# Designing an antibody Fv against a Bacillales thioesterase domain protein

The target is a thioesterase domain-containing protein from Bacillales. The site addressed here is a surface of β-strands and adjoining loops, where hydrophobic and aromatic side chains lie among charged ones.

Target sequence: MEPKNAVSPQFQHLMERARNTFWEYLGCEIVEAAADKVVVRLVAQQHHLNLIGIVHGGVTSSMLDNAMGVVLMLARPDDKIVTTNLNVQFVAPMQPGELYVTAEIVHQSRKMLTAIGRVTDAEGRLGTFGTGTFRVI

Starting Fv: VH: EVKLVESEGGLVQPGSSMKFSCTASGFTLEEFQMAWVRQVPGKGLEWVANIQGFLDDQDYLDSLKSRFIISRDNAKNILYLQMSSLKSEDTATYYCARVRVFGALKYWGQGTTLTVSS VL: DIVMTQSQKFMSTSVGDRVSVTCKASQNTGSFVAWYQQKPGQSPKALIYSTTNRFSGVPDRFTGSGSGTDFTLTINNVQSEDLAYFCQQDFDSGVTFGGGTKLEIK

Antibody residues are labelled VH or VL and numbered sequentially along each chain, while residues with no chain label belong to the target. All structures and binding effects below are computed estimates, and only experiments could confirm them.

In the starting model, CDR-H1 meets the target loop around Arg125, CDR-H2 covers Arg118 and a hydrophobic patch at Phe129, and CDR-H3 reaches Glu123 and Tyr100. VL lies against the target's N-terminus and the strand running from Val31 to Ala34. Each round changes the best design so far, called the incumbent, and is judged against it.

## Round 1: aspartate in place of VH Phe54

Aspartate in place of VH Phe54, in CDR-H2, is expected to hurt binding. The phenylalanine rests against Val91, Leu126 and Phe129, whereas the variant cannot be placed reliably on the target. A short carboxylate covers little of such a nonpolar patch and is costly to strip of water, which probably explains the loss. The starting design remains the incumbent.

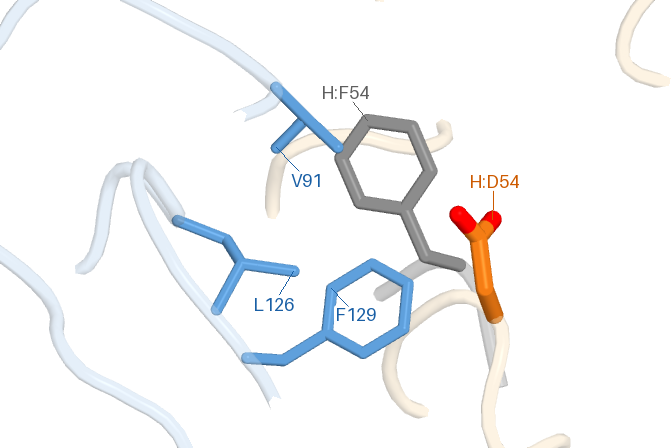
Aspartate in place of VH Phe54, laid onto the earlier pose near Val91, Leu126 and Phe129, with the old side chain gray, the new one orange and target residues blue. Each close-up shows one of several predicted models, with close polar atoms joined by dashes; the text counts only contacts that most of the models share.

## Round 2: glutamate in place of VH Asp57

With glutamate in place of VH Asp57, also in CDR-H2, predicted binding is about the same. Both acids form a salt bridge with Arg118, so the pairing seems to tolerate an extra methylene. Elsewhere, VL Phe91 picks up Ala34 and VL Phe32 lets go of Met1. The substitution is not kept.

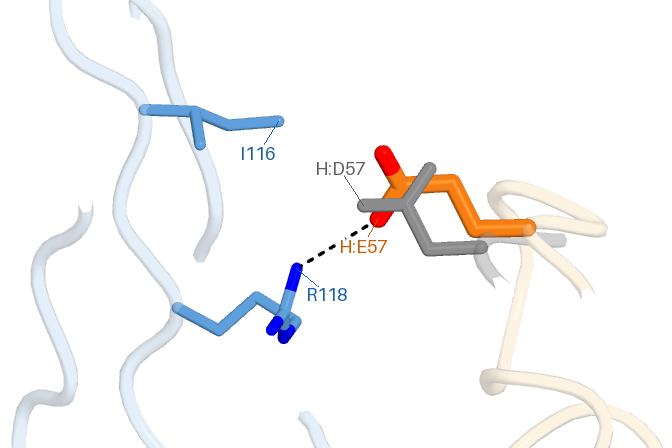
Glutamate in place of VH Asp57, shown with Ile116 and Arg118.

## Round 3: methionine in place of VH Leu55, lysine in place of VH Phe102

Methionine in place of VH Leu55 in CDR-H2, together with lysine in place of VH Phe102 in CDR-H3, is expected to give a weaker binder. In the incumbent, the leucine touches Phe129 and the phenylalanine nestles among Met1, Val31, Val39 and Tyr100. The variant has no dependable binding mode. Putting a charge into largely hydrophobic surroundings is the likelier culprit, though the two effects cannot be separated. Neither substitution goes forward.

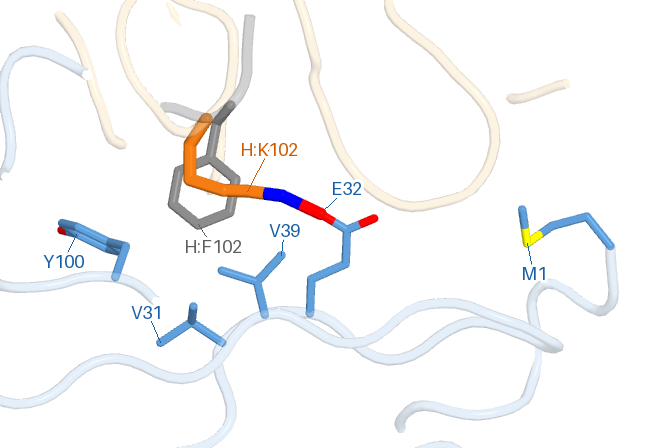
Lysine in place of VH Phe102, shown with Met1, Val31, Glu32, Val39 and Tyr100.

## Round 4: lysine in place of VL Phe91

Lysine in place of VL Phe91, in CDR-L3, is expected to help. The phenylalanine leans on Lys4, while the new lysine only grazes Ala35. The Fv shifts on the target, and contact is lost between VH Phe54 and Phe129, VL Phe32 and Met1, and VL Asp92 and Ala34.

These contacts do not explain the gain. A positive charge may suit the neighbourhood of the acidic Glu32, but no salt bridge appears. This variant becomes the incumbent.

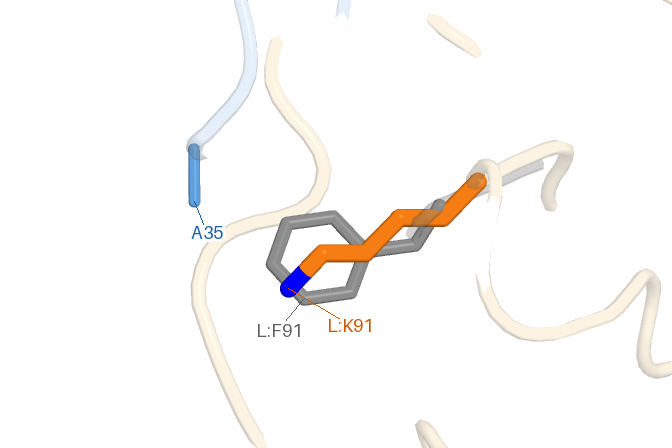
Lysine in place of VL Phe91 near Ala35, with the old binder laid onto the new pose.

## Round 5: leucine in place of VH Glu31, glutamine in place of VH Gly53, leucine in place of VH Phe102

This round puts leucine in place of VH Glu31, glutamine in place of VH Gly53 and leucine in place of VH Phe102, one substitution in each VH CDR. The result is expected to be a stronger binder.

VH Leu31 gives up the glutamate's salt bridge with Arg125, but still lies along that residue, keeps the backbone hydrogen bond with Leu126 and now packs against Leu126 as well. Where the glycine hardly reached Arg118 and Leu126, VH Gln53 packs against both. Its backbone hydrogen-bonds to Arg118, and its side chain to the backbone of Gly124. VH Leu102 retains Val39 but loses the phenylalanine's contacts with Val31, Glu32 and Tyr100. Meanwhile, VH Phe54 regains Phe129 and reaches Gln89.

A closer fit around Leu126 plausibly outweighs the losses, although no single substitution can be credited. All three enter the incumbent.

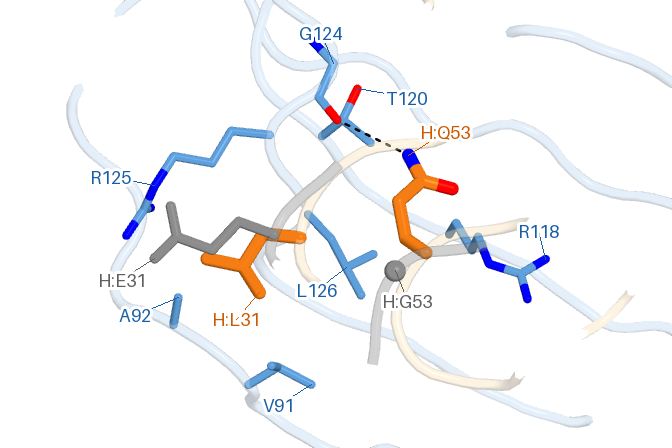
Leucine in place of VH Glu31 and glutamine in place of VH Gly53, shown with target residues including Arg118, Gly124, Arg125 and Leu126.

## Round 6: isoleucine in place of VH Leu31

Isoleucine in place of VH Leu31 is expected to weaken binding. It preserves the contact with Arg125 and the backbone hydrogen bond with Leu126, but no longer packs against Leu126. VH Gln53 also loses its packing with Arg118, and VH Phe54 with Gln89. Since the two side chains are isomers, shape is the probable cause: branching next to the backbone may loosen the fit of CDR-H1 and CDR-H2. The incumbent keeps leucine.

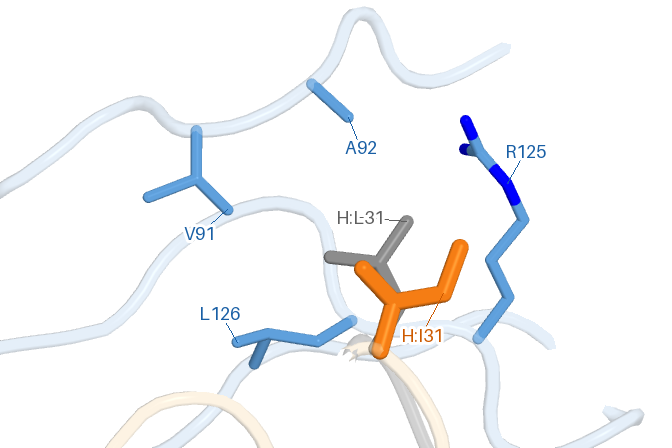
Isoleucine in place of VH Leu31, shown with Val91, Ala92, Arg125 and Leu126.

## Round 7: phenylalanine in place of VH Val101

A much weaker binder is expected from phenylalanine in place of VH Val101, in CDR-H3. The valine sits against Tyr100 and Ala122, and with the aromatic ring there the model finds no convincing complex. The space between the target's strand and loop is probably too tight for it. The incumbent stands.

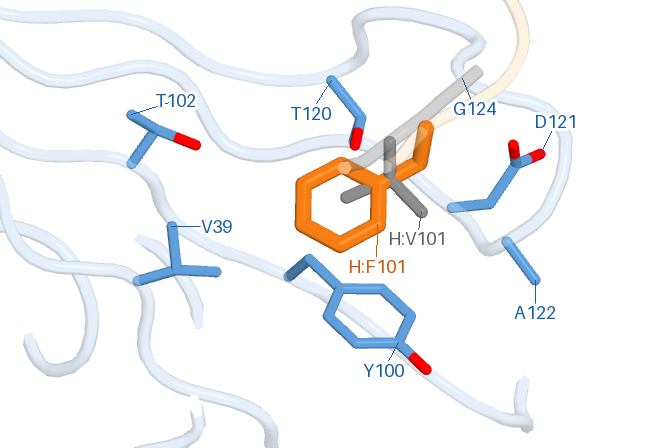
Phenylalanine in place of VH Val101, shown with target residues including Tyr100, Thr120 and Ala122.

## Round 8: phenylalanine in place of VH Leu31

Phenylalanine in place of VH Leu31 is expected to hurt badly. Leucine fits against Arg125 and Leu126 while its backbone bonds to the latter, but the variant's placement is uncertain. A broad, rigid ring may keep the two backbones from approaching each other. The substitution is dropped.

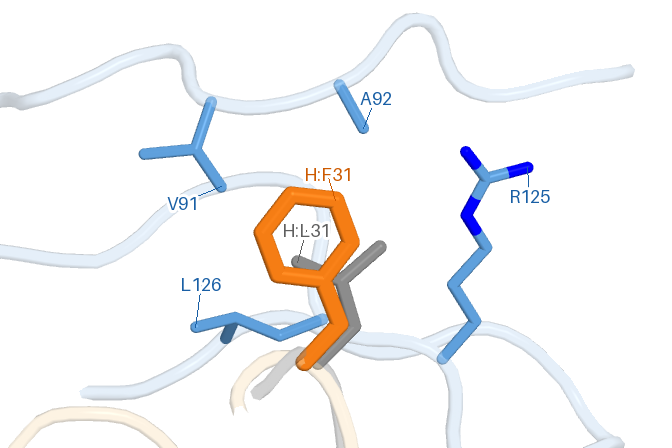
Phenylalanine in place of VH Leu31, shown with Val91, Ala92, Arg125 and Leu126.

## Round 9: alanine in place of VH Val101

With alanine in place of VH Val101, the Fv is expected to be a stronger binder. Alanine still contacts Tyr100 and Ala122, and it adds a backbone-to-backbone hydrogen bond with Ala122. The pose shifts: VH Leu102 moves from Val39 to Tyr100, VL Phe32 gains Val31, and VH Phe54 loses Gln89.

The smaller side chain apparently lets CDR-H3 come close enough for the backbones to pair, a reading that also fits the result with phenylalanine in round 7. This design takes over as the incumbent.

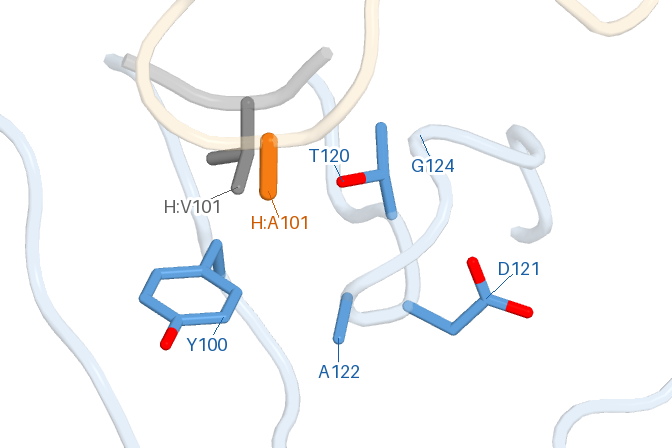
Alanine in place of VH Val101, shown with Tyr100, Thr120, Asp121, Ala122 and Gly124.

## Round 10: tyrosine in place of VH Phe32, asparagine in place of VL Gly30

Tyrosine in place of VH Phe32 in CDR-H1, combined with asparagine in place of VL Gly30 in CDR-L1, is expected to hurt a great deal. The incumbent's phenylalanine lies over Gly124 and Arg125, while its glycine has no consistent contact with the target. No trustworthy pose emerges for the variant, so contacts cannot show which change is responsible. Tyrosine adds only a hydroxyl, and replacing a glycine can alter a loop's shape even away from the target. The pair is set aside.

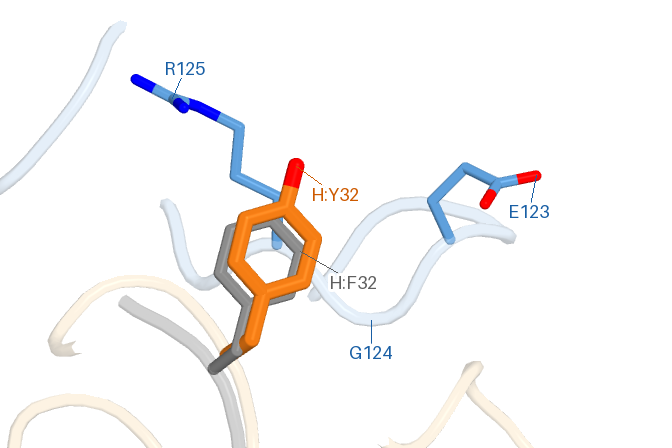
Tyrosine in place of VH Phe32, laid onto the earlier pose near Glu123, Gly124 and Arg125.

## Round 11: threonine in place of VH Phe32, leucine in place of VH Phe54

Threonine in place of VH Phe32, along with leucine in place of VH Phe54, is expected to give a far weaker binder. The first ring covers Gly124 and Arg125, and the second covers Val91, Leu126 and Phe129. Without them, the Fv has no well-defined position on the target. The smaller side chains probably leave these surfaces poorly covered, though either substitution could account for most of the damage. The incumbent is unchanged.

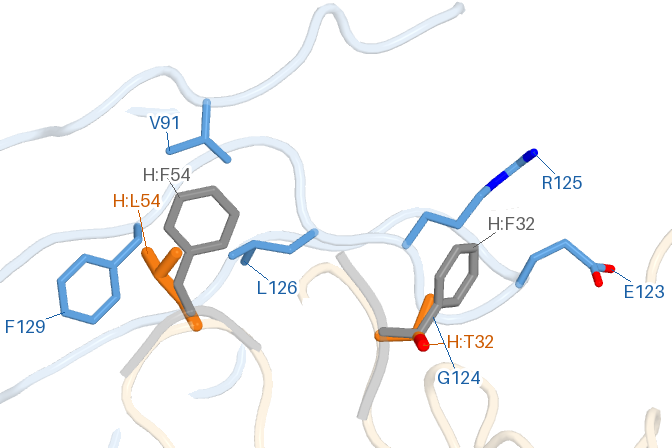
Threonine in place of VH Phe32 and leucine in place of VH Phe54, shown with Val91, Glu123, Gly124, Arg125, Leu126 and Phe129.

## Round 12: tyrosine in place of VH Phe32, glutamine in place of VH Leu55

Tyrosine in place of VH Phe32, this time with glutamine in place of VH Leu55, is expected to help. The tyrosine lies over Gly124 and Arg125 as the phenylalanine did, and the glutamine keeps the leucine's contact with Phe129. VH Phe54 recovers Gln89.

Such similar contacts say little about the source of the gain, although both substitutions add polar groups that could face water while preserving the packing. Tyrosine evidently can fit here, which points to VL Asn30 as the problem in round 10, without proving it. Both substitutions join the incumbent.

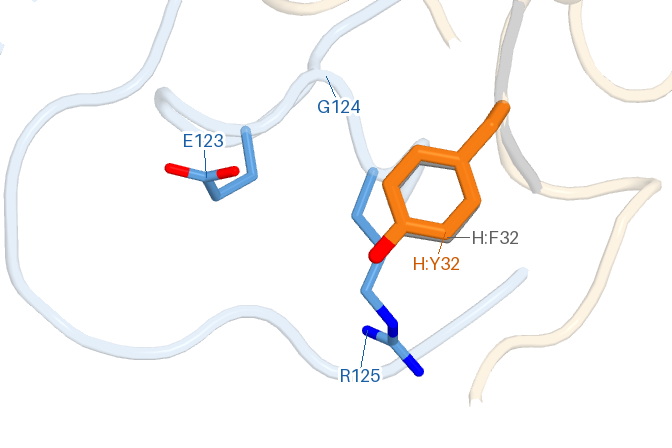
Tyrosine in place of VH Phe32, shown with Glu123, Gly124 and Arg125.

## Round 13: proline in place of VL Asn28

Proline in place of VL Asn28, in CDR-L1, is expected to make little difference. The asparagine merely brushes Asn5, and the proline makes no persistent contact. At this fringe of the interface there seems to be little to gain or lose. The incumbent retains asparagine.

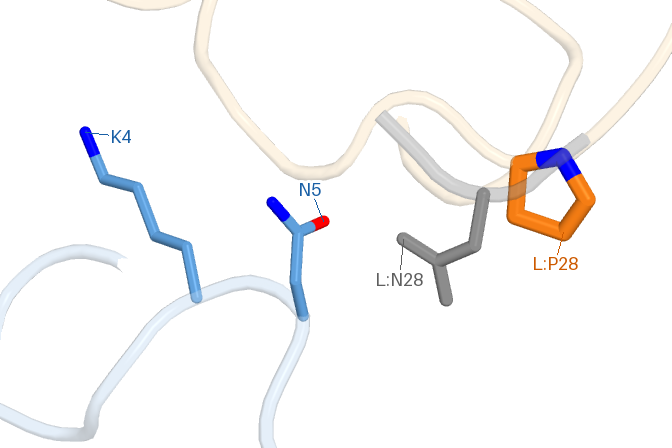
Proline in place of VL Asn28, shown with Lys4 and Asn5.

## Round 14: glutamine in place of VH Leu31

Binding is expected to be weaker with glutamine in place of VH Leu31. Like the incumbent's leucine, it packs along Arg125 and makes the backbone hydrogen bond with Leu126, and it adds a hydrogen bond to Arg125. However, VH Gln53 loses its packing with Arg118 and VH Phe54 with Gln89, just as with isoleucine in round 6. The new bond apparently does not make up for a looser CDR-H2. Leucine stays.

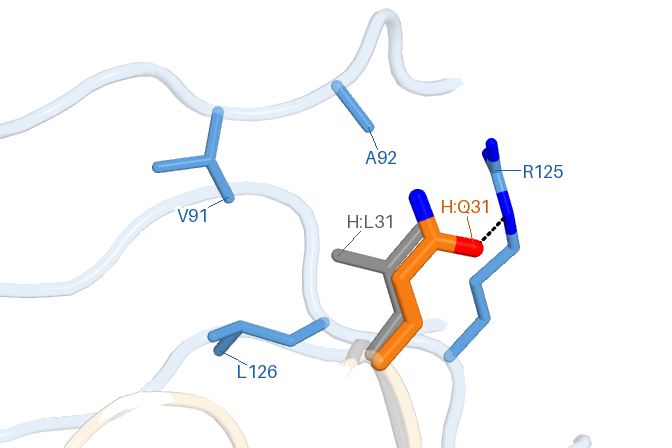
Glutamine in place of VH Leu31, shown with Val91, Ala92, Arg125 and Leu126.

## Round 15: isoleucine in place of VH Leu102

Isoleucine in place of VH Leu102 is expected to hurt severely. The leucine rests on Tyr100, whereas the variant cannot be positioned with any confidence. Both phenylalanine and leucine have been accommodated here, so isoleucine's branch beside the backbone may crowd the target or distort CDR-H3. It is not adopted.

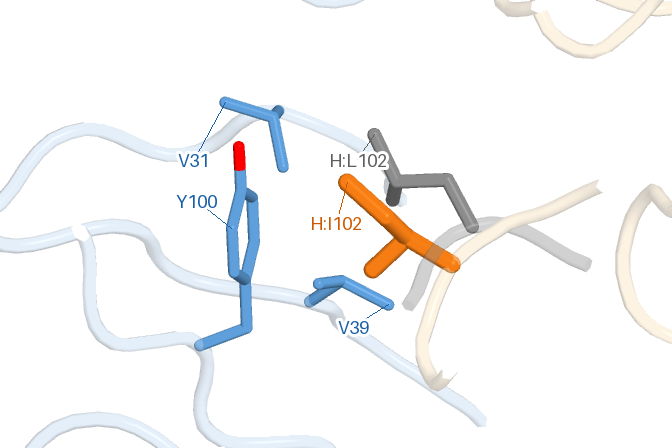
Isoleucine in place of VH Leu102, laid onto the earlier pose near Val31, Val39 and Tyr100.

## The final design

The best design overall is the one from round 12. It differs from the start by VH Leu31, Tyr32, Gln53, Gln55, Ala101 and Leu102, and by VL Lys91. It is predicted to bind far better than the starting Fv, though the modelled interface is only moderately certain.

Final Fv: VH: EVKLVESEGGLVQPGSSMKFSCTASGFTLELYQMAWVRQVPGKGLEWVANIQQFQDDQDYLDSLKSRFIISRDNAKNILYLQMSSLKSEDTATYYCARVRALGALKYWGQGTTLTVSS VL: DIVMTQSQKFMSTSVGDRVSVTCKASQNTGSFVAWYQQKPGQSPKALIYSTTNRFSGVPDRFTGSGSGTDFTLTINNVQSEDLAYFCQQDKDSGVTFGGGTKLEIK

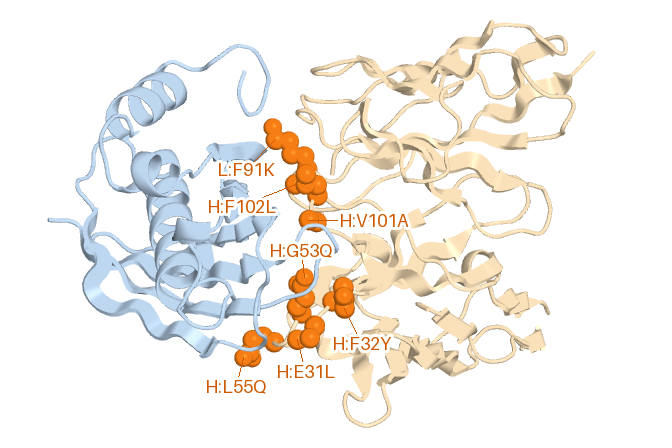
The final complex, with the target pale blue, the binder pale orange and side chains that differ from the start as orange spheres.

## What this target wants from a binder

The predictions favor a VH-led interface that fits closely around the target loop from Ala122 to Leu126, with backbone hydrogen bonds from VH positions 31 and 101. Leucine is preferred at VH position 31 over isoleucine, glutamine or phenylalanine. At VH position 101, alanine beats valine, and an aromatic ring is best avoided.

The better-ranked designs keep an aromatic ring at VH position 32, over Gly124 and Arg125, and phenylalanine at VH position 54, on the patch formed by Val91, Leu126 and Phe129. Glutamine fits at VH position 53, linking Arg118 and Gly124, and at VH position 55 beside Phe129, though neither is tested alone. VH position 102 accepts leucine or phenylalanine near Tyr100. Isoleucine there is disfavored, as are aspartate at VH position 54 and probably lysine at VH position 102.

Charges pair up alongside this packing. Either acid at VH position 57 meets Arg118, and the unvaried VH Arg98 and VH Arg100 engage Glu123 and the Ala122 backbone, respectively. VL plays a smaller part along the strand from Val31 to Ala34, where the predictions favor lysine over phenylalanine at VL position 91, and VL Gly30 is probably best left alone.